Researcher: The target is the aggregation factor core from Dinoroseobacter: MAIAFEESAPKDRFMIVYTGSCPLGPTEVVVDLDGSDGALVFDVAEGGPGVDVFQPVDVILGAEDIAAISEVKDGDRSVTIRFDRMMPMQHAAFTIDVDDTTGARPTVIAGAEINGAKARVLQAGGGVLEGTFGTDARARVAIPGCLS

The starting antibody Fv, numbered sequentially along each chain, is: VH: QVQLQQSDAELVKPGASVKISCKASGYTFTDYTMHWAKQKPEQGLEWIGYIRPDKGTTKYNEKFKGKATLTADKSSSTAYMQLNSLTSEDSAVYFCKRSDISHWGQGTTLTVSS VL: DIQMTQSPASLSVSVGETVTITCRASENAGDNLAWYQQKQGKSPQLLVYAADDLADGVPSRFSGSGSGTQYSLKINSLQSEDFGSYYCQHYYNYPLTFGGGTRLEIK

This is the structural model for those sequences.
Amino acid sequence: MAIAFEESAPKDRFMIVYTGSCPLGPTEVVVDLDGSDGALVFDVAEGGPGVDVFQPVDVILGAEDIAAISEVKDGDRSVTIRFDRMMPMQHAAFTIDVDDTTGARPTVIAGAEINGAKARVLQAGGGVLEGTFGTDARARVAIPGCLS
Amino acid sequence: QVQLQQSDAELVKPGASVKISCKASGYTFTDYTMHWAKQKPEQGLEWIGYIRPDKGTTKYNEKFKGKATLTADKSSSTAYMQLNSLTSEDSAVYFCKRSDISHWGQGTTLTVSS
Amino acid sequence: DIQMTQSPASLSVSVGETVTITCRASENAGDNLAWYQQKQGKSPQLLVYAADDLADGVPSRFSGSGSGTQYSLKINSLQSEDFGSYYCQHYYNYPLTFGGGTRLEIK
């Protein structure tokens, strides 16, 4: 599983690609900003007066494959994307703003600041598989061989 | 064993349509997305798009929207690509490929000529 | 769209030599990069995926490397069966795009 973070306007992006050769059953992908060099948090804005709370995560790719996305509140450090299954080379992407809390500047150089954050993959009945975001703003999670 | 068997070479006139088939065997057809690629005689591979056989959903390279139409028949484990309004620029070898990127059909040569 | 610039376009080498083929992505491809070998009149065959992972059954004389925008395929101790065409492809986002290819010829 490859997960990438990309600074973008109007919101930052996460890209997910399942790079294994076999289909997976129910799968959760977690992006956890805890431990990032920038002490990053998710930055979401509520709607204006008289508007219900916005869903802070926008899916820009692979919505038909996503069963659920965790609710993210302003200042949260994790988001979970649930898939009913994952097909080889399945792509998904979502937007959400990310803020650096260690300095006075906004999250404009997100690659180096996400270094140390975690990506986790959880499968039904399995353990937690983990990868770490590097200075290149990417995390790889090794998925052991085909389960079928 | 996984096998993707494509339909035979086609020789067609400009303005016609053609439908290329890709019959899958040796695996569960609905467990993998099917992709299509175009290769010109000189070289150069282009991704055309994919179809999910389980849901019938498609995604196209913008260059091929309106040119290519992808379908799948679950009962026969066969993916199809229709190419419309053919010109000489459509003359190429066309491949189906399974989404795990390691399995390709043998290719179908399309020649668009008078 | 990510453009893949592959070099060289062709290369003439002898059996036993070491060859390096490169691909440059116009944007970060996230290590989501594959290398294919294609023999004349045949379909492409996967050599490397995820930039550096060898596909099943591929000889260890093949190796992939690189990250971000710069990727390479290396063939150590070239064998006679290694002549043909080579392509990179990114699969980071859509559209998927290929390099222009490298034709590897004897001598």

Modeller: Every structure and binding outcome here is computed rather than measured.

Researcher: What happens with heavy Tyr32His and heavy Ser99Val together?

Modeller: They are predicted to impair binding severely. Originally, heavy Tyr32 hydrogen-bonds to the backbone of target Ser21 and rests against target Pro23 and Pro88, while heavy Ser99 bonds to that Pro88's backbone. The variant has no reliable docking arrangement, so its contacts are unknown.

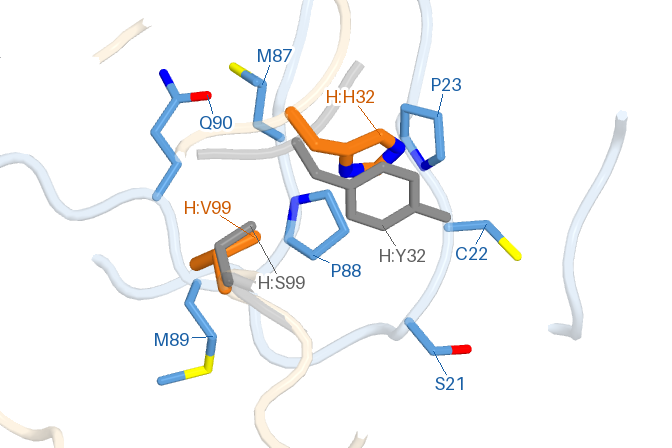
Heavy Tyr32His and Ser99Val are overlaid on the earlier pose near target Ser21, Pro23 and Pro88, with old side chains gray, new ones orange and target residues blue. Each close-up shows one of several predicted models, with close polar atoms joined by dashes; only those that persist from model to model count as bonds in the text.

Researcher: And light Asp31Leu?

Modeller: This too is predicted to impair binding greatly. It removes a negative charge near target Asp136, which might seem helpful, but no dependable complex emerges. The contacts leave this unexplained.

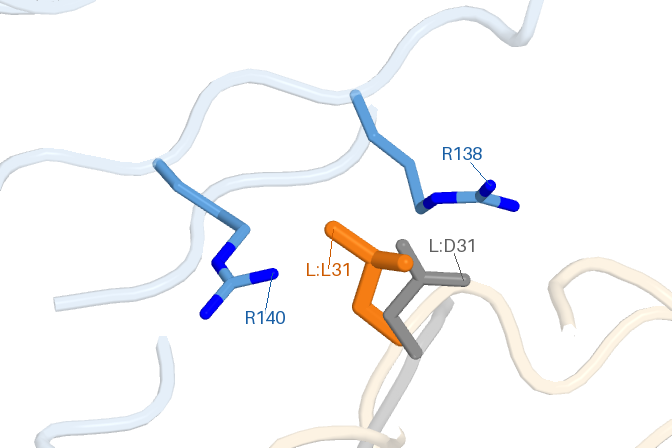
Light Asp31Leu is overlaid on the earlier pose beside target Arg138 and Arg140.

Researcher: What about heavy Ser99Gly with light Tyr91Glu?

Modeller: The pair is predicted to impair binding. Glycine loses the hydrogen bond to target Pro88. Light Glu91 keeps the tyrosine's contacts with target Met89 and His91, but puts a charge against methionine. Either change could be responsible.

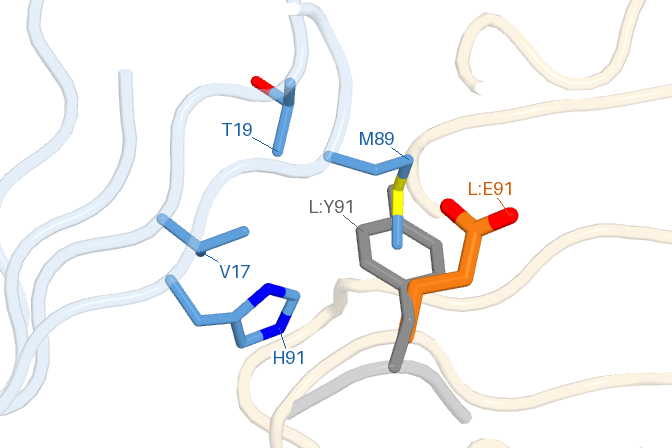
Light Tyr91Glu is shown with target Met89 and His91.

Researcher: How does heavy Thr33Ile fare?

Modeller: It is predicted to improve binding, and this variant becomes the incumbent. Threonine only grazes target Met87, whereas isoleucine settles against it, probably a better match for that nonpolar side chain.

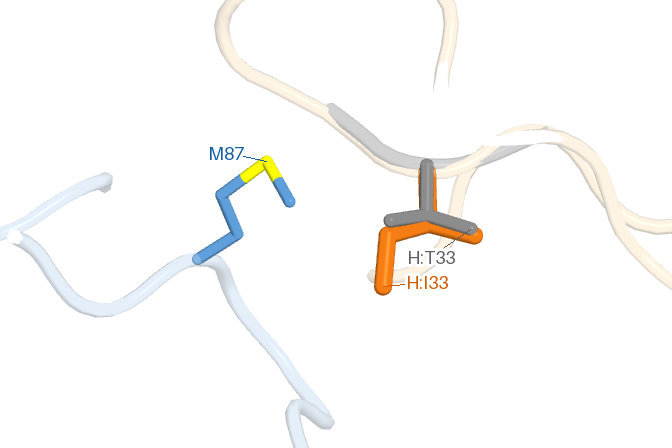
Heavy Thr33Ile appears beside target Met87.

Researcher: And heavy Ile101Leu with light Asp53Glu?

Modeller: Together they are predicted to improve binding, and both are kept. Heavy 101 still contacts target Met89, now joined by heavy Ser99. Light 53 has no stable contact just before or after the change. A closer fit around the methionine is plausible, but neither substitution is tested alone.

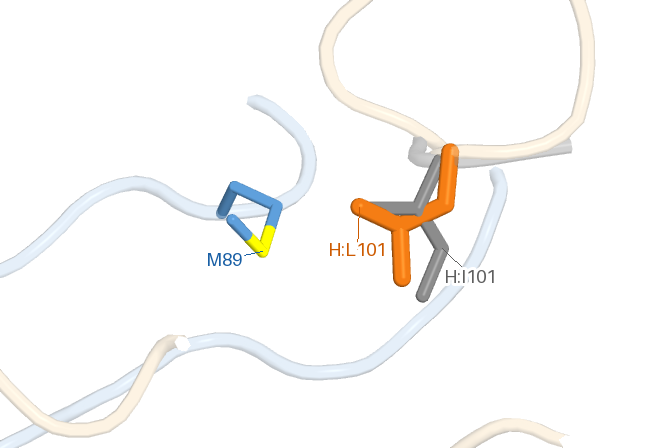
Heavy Ile101Leu appears beside target Met89.

Researcher: What do heavy Ile33Val and heavy Asp100Phe do?

Modeller: They are predicted to impair binding sharply, so the incumbent stays. The antibody docks differently: heavy 33 moves from target Met87 and Gln90 to Glu64, and heavy 100 from target Ser21 and Pro88 to Leu61 and His91. The new contacts apparently cannot replace the old arrangement.

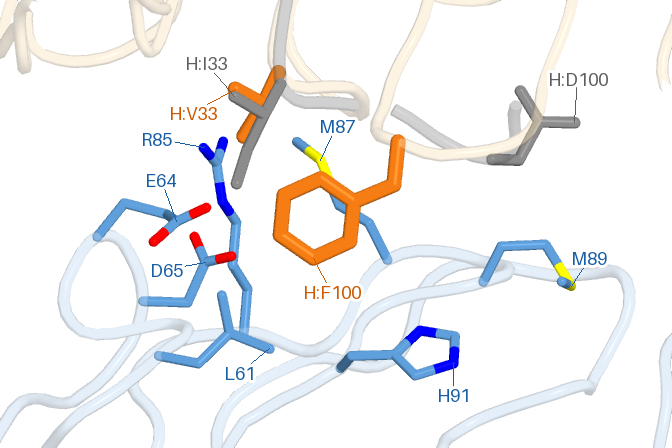
Heavy Ile33Val and Asp100Phe are shown near target Leu61, Glu64 and His91, with the old binder overlaid on the new pose.

Researcher: What about light Tyr92Asn?

Modeller: Predicted binding is essentially unchanged, and the incumbent keeps tyrosine. Its contacts with target Ala4, Glu6, Met15 and His91 give way to a hydrogen bond with target Arg138, while light Gly30 gains a backbone hydrogen bond with target Arg140. These gains may offset the losses.

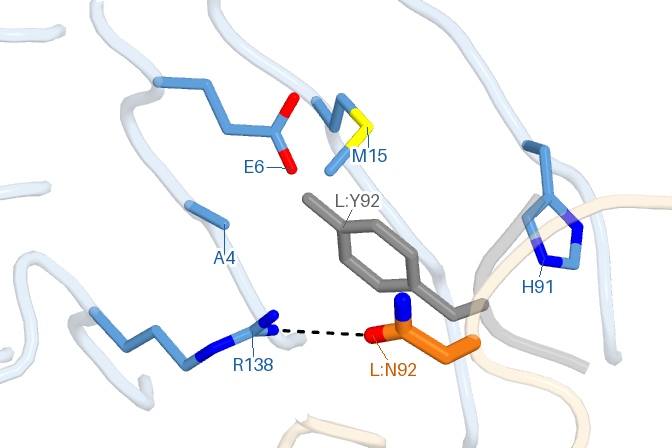
Light Tyr92Asn is drawn with target Glu6, Met15 and Arg138.

Researcher: And heavy Ser99Gln?

Modeller: That alone is predicted to impair binding severely. The hydrogen bond moves from the backbone of target Pro88 to that of Met89. Heavy Lys55 also loses its salt bridge to target Asp65, and light Tyr92 its backbone bond with target His91. The longer side chain may displace the surrounding loops.

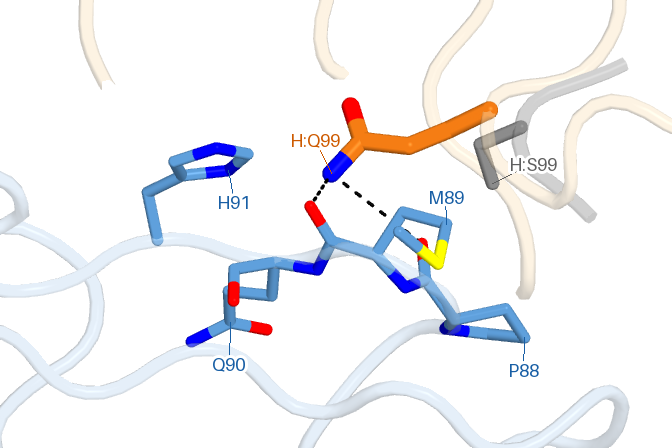
Heavy Ser99Gln is shown by target Pro88 and Met89.

Researcher: How do light Gly30Phe and light Asn32Leu fare?

Modeller: The combination is predicted to improve binding and is carried forward. Both old residues merely brush the target. Now light Phe30 lies against target Ala4, Glu6 and Arg138, and light Leu32 against target Ala2 and Val17. Between them, light Asp31 gains a salt bridge to target Arg138. The pair probably fills underused surface, although heavy Ser99 loses contact with target Met89.

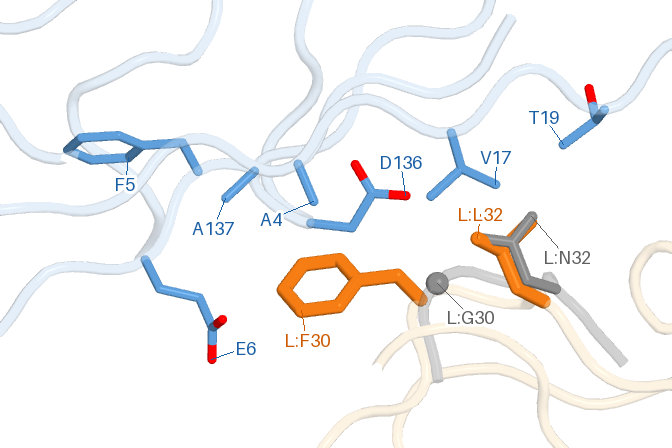
Light Gly30Phe and Asn32Leu appear with target Ala4, Glu6 and Val17.

Researcher: What about heavy Ser99His with light Tyr92Thr?

Modeller: They are predicted to impair binding greatly. Like glutamine, histidine shifts the hydrogen bond from target Pro88 to Met89. Threonine keeps the backbone bond with target His91 but loses target Ala4, Glu6 and Met15. Earlier variants make heavy 99 the likelier culprit, without proving it.

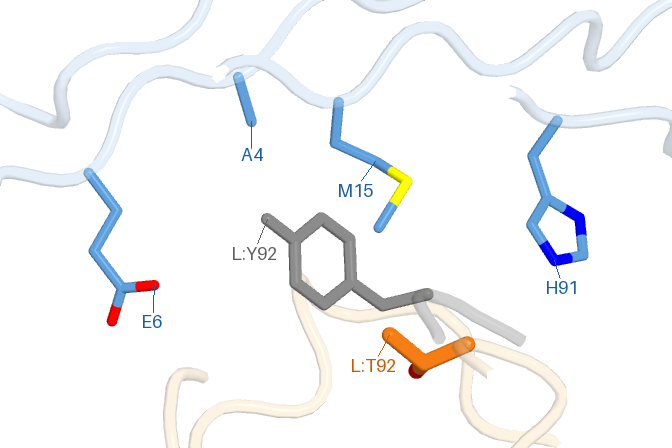
Light Tyr92Thr is drawn with target Ala4, Glu6, Met15 and His91.

Researcher: And heavy Asp54Lys with light Tyr94Asp?

Modeller: The incumbent stays, as these are predicted to impair binding. Lysine replaces a salt bridge to target Arg85 with likely repulsion. Light Tyr94 touches target Leu61 and hydrogen-bonds to target His91, whereas aspartate finds no lasting partner.

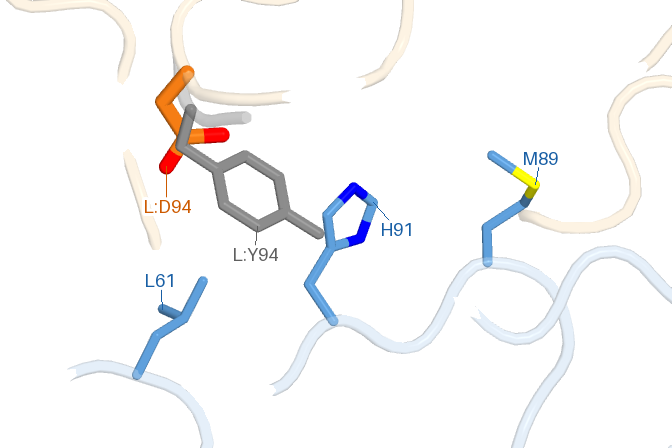
Light Tyr94Asp is shown near target Leu61 and His91.

Researcher: What follows from light Leu32Asp and light Tyr92Ala?

Modeller: This pair is predicted to impair binding sharply. Light 32 trades nonpolar contact with target Ala2 and Val17 for a salt bridge to target Arg138. Alanine loses the tyrosine's broad contacts and only skims target His91. The new bridge seemingly cannot repay the lost packing.

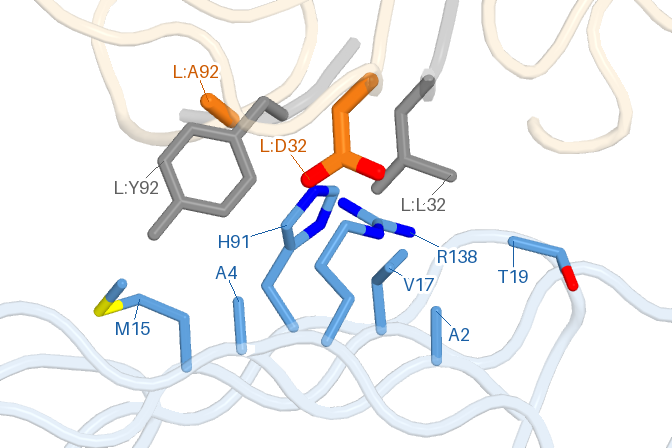
Light Leu32Asp and Tyr92Ala appear with target Ala2, Val17, His91 and Arg138.

Researcher: How about heavy Leu101Phe with light Tyr94Leu?

Modeller: Binding is predicted to stay about level, and neither is adopted. Phenylalanine still meets target Met89, and light Leu94 keeps target Leu61 while losing target His91. Heavy Lys59 gains a salt bridge to target Glu64. Both substituted positions seem to tolerate another hydrophobic residue, at least together.

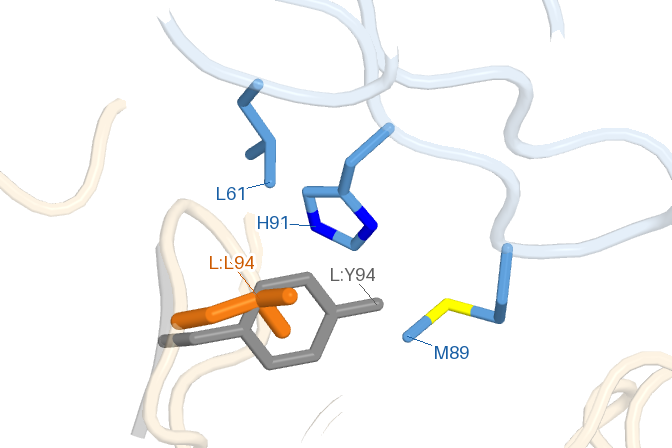
Light Tyr94Leu is drawn beside target Leu61 and His91.

Researcher: And light Phe30Gly with light Tyr94Asp?

Modeller: These are predicted to impair binding severely. Glycine gives up target Ala4 and Glu6 and scarcely reaches Arg138, while aspartate again loses target Leu61 and His91. Removing both rings probably costs too much packing.

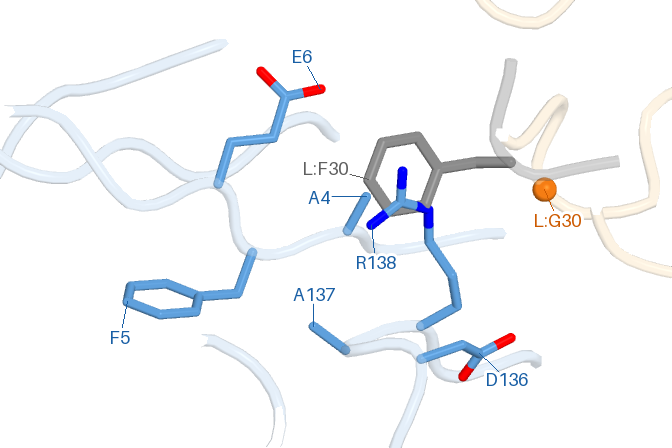
Light Phe30Gly is shown with target Ala4, Glu6 and Arg138.

Researcher: What about heavy Ser99Ile with light Asp31Trp?

Modeller: Together they are predicted to impair binding greatly. Isoleucine contacts target Met89, which heavy Leu101 now loses, and the hydrogen bond to target Pro88 disappears. Tryptophan spreads over target Ala2, Arg138 and Arg140 but forfeits the salt bridge. Added bulk appears a poor exchange for these polar interactions.

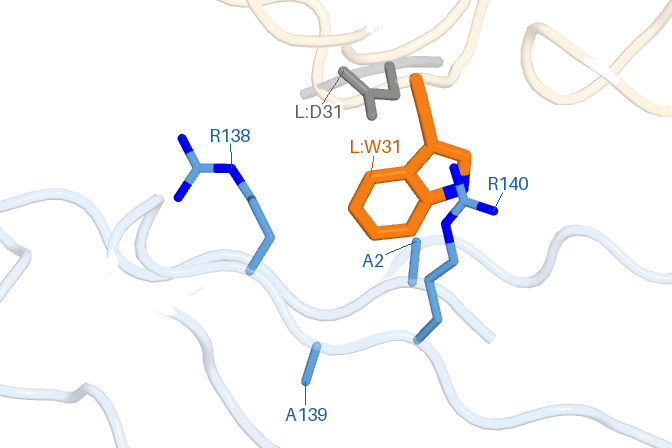
Light Asp31Trp appears near target Ala2, Arg138 and Arg140.

Researcher: Which design is best overall?

Modeller: The incumbent carrying heavy Thr33Ile and Ile101Leu with light Gly30Phe, Asn32Leu and Asp53Glu. Collectively, these are predicted to improve binding greatly over the start, with a confidently modelled interface.

Its sequence is: VH: QVQLQQSDAELVKPGASVKISCKASGYTFTDYIMHWAKQKPEQGLEWIGYIRPDKGTTKYNEKFKGKATLTADKSSSTAYMQLNSLTSEDSAVYFCKRSDLSHWGQGTTLTVSS VL: DIQMTQSPASLSVSVGETVTITCRASENAFDLLAWYQQKQGKSPQLLVYAADELADGVPSRFSGSGSGTQYSLKINSLQSEDFGSYYCQHYYNYPLTFGGGTRLEIK

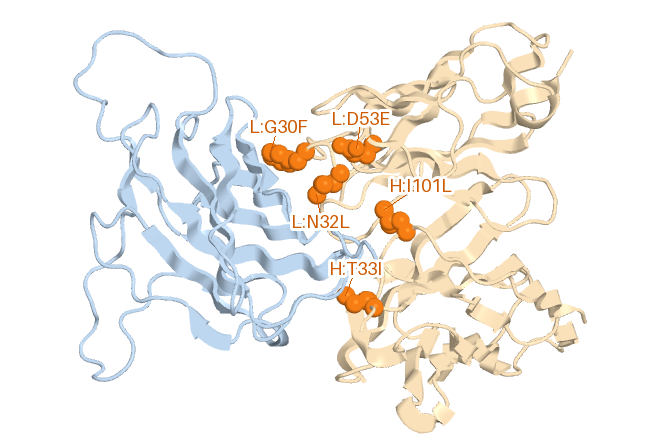
The whole final complex shows the target in pale blue, the binder in pale orange and the substituted side chains as orange spheres.

Researcher: What does this target want from a binder?

Modeller: The predictions favor hydrophobic side chains at heavy 33 against target Met87, heavy 101 against target Met89, light 30 and 32 over target Ala4, Ala2 and Val17, and light 94 against target Leu61. Tyrosines at heavy 32, light 91 and light 92 add packing and hydrogen bonds, though light 92 also accepts asparagine.

They also favor a small hydrogen-bonding serine at heavy 99 for the backbone of target Pro88, aspartates at heavy 31 and 54 facing target Arg85, aspartate at light 31 facing target Arg138, and positive residues at heavy 52 and 55 facing target Asp65.

They argue most directly against enlarging heavy Ser99 or making light Asp31 hydrophobic. Paired substitutions also suggest avoiding a positive charge at heavy 54, a bulky ring at heavy 100, and acidic residues at light 32, 91 or 94.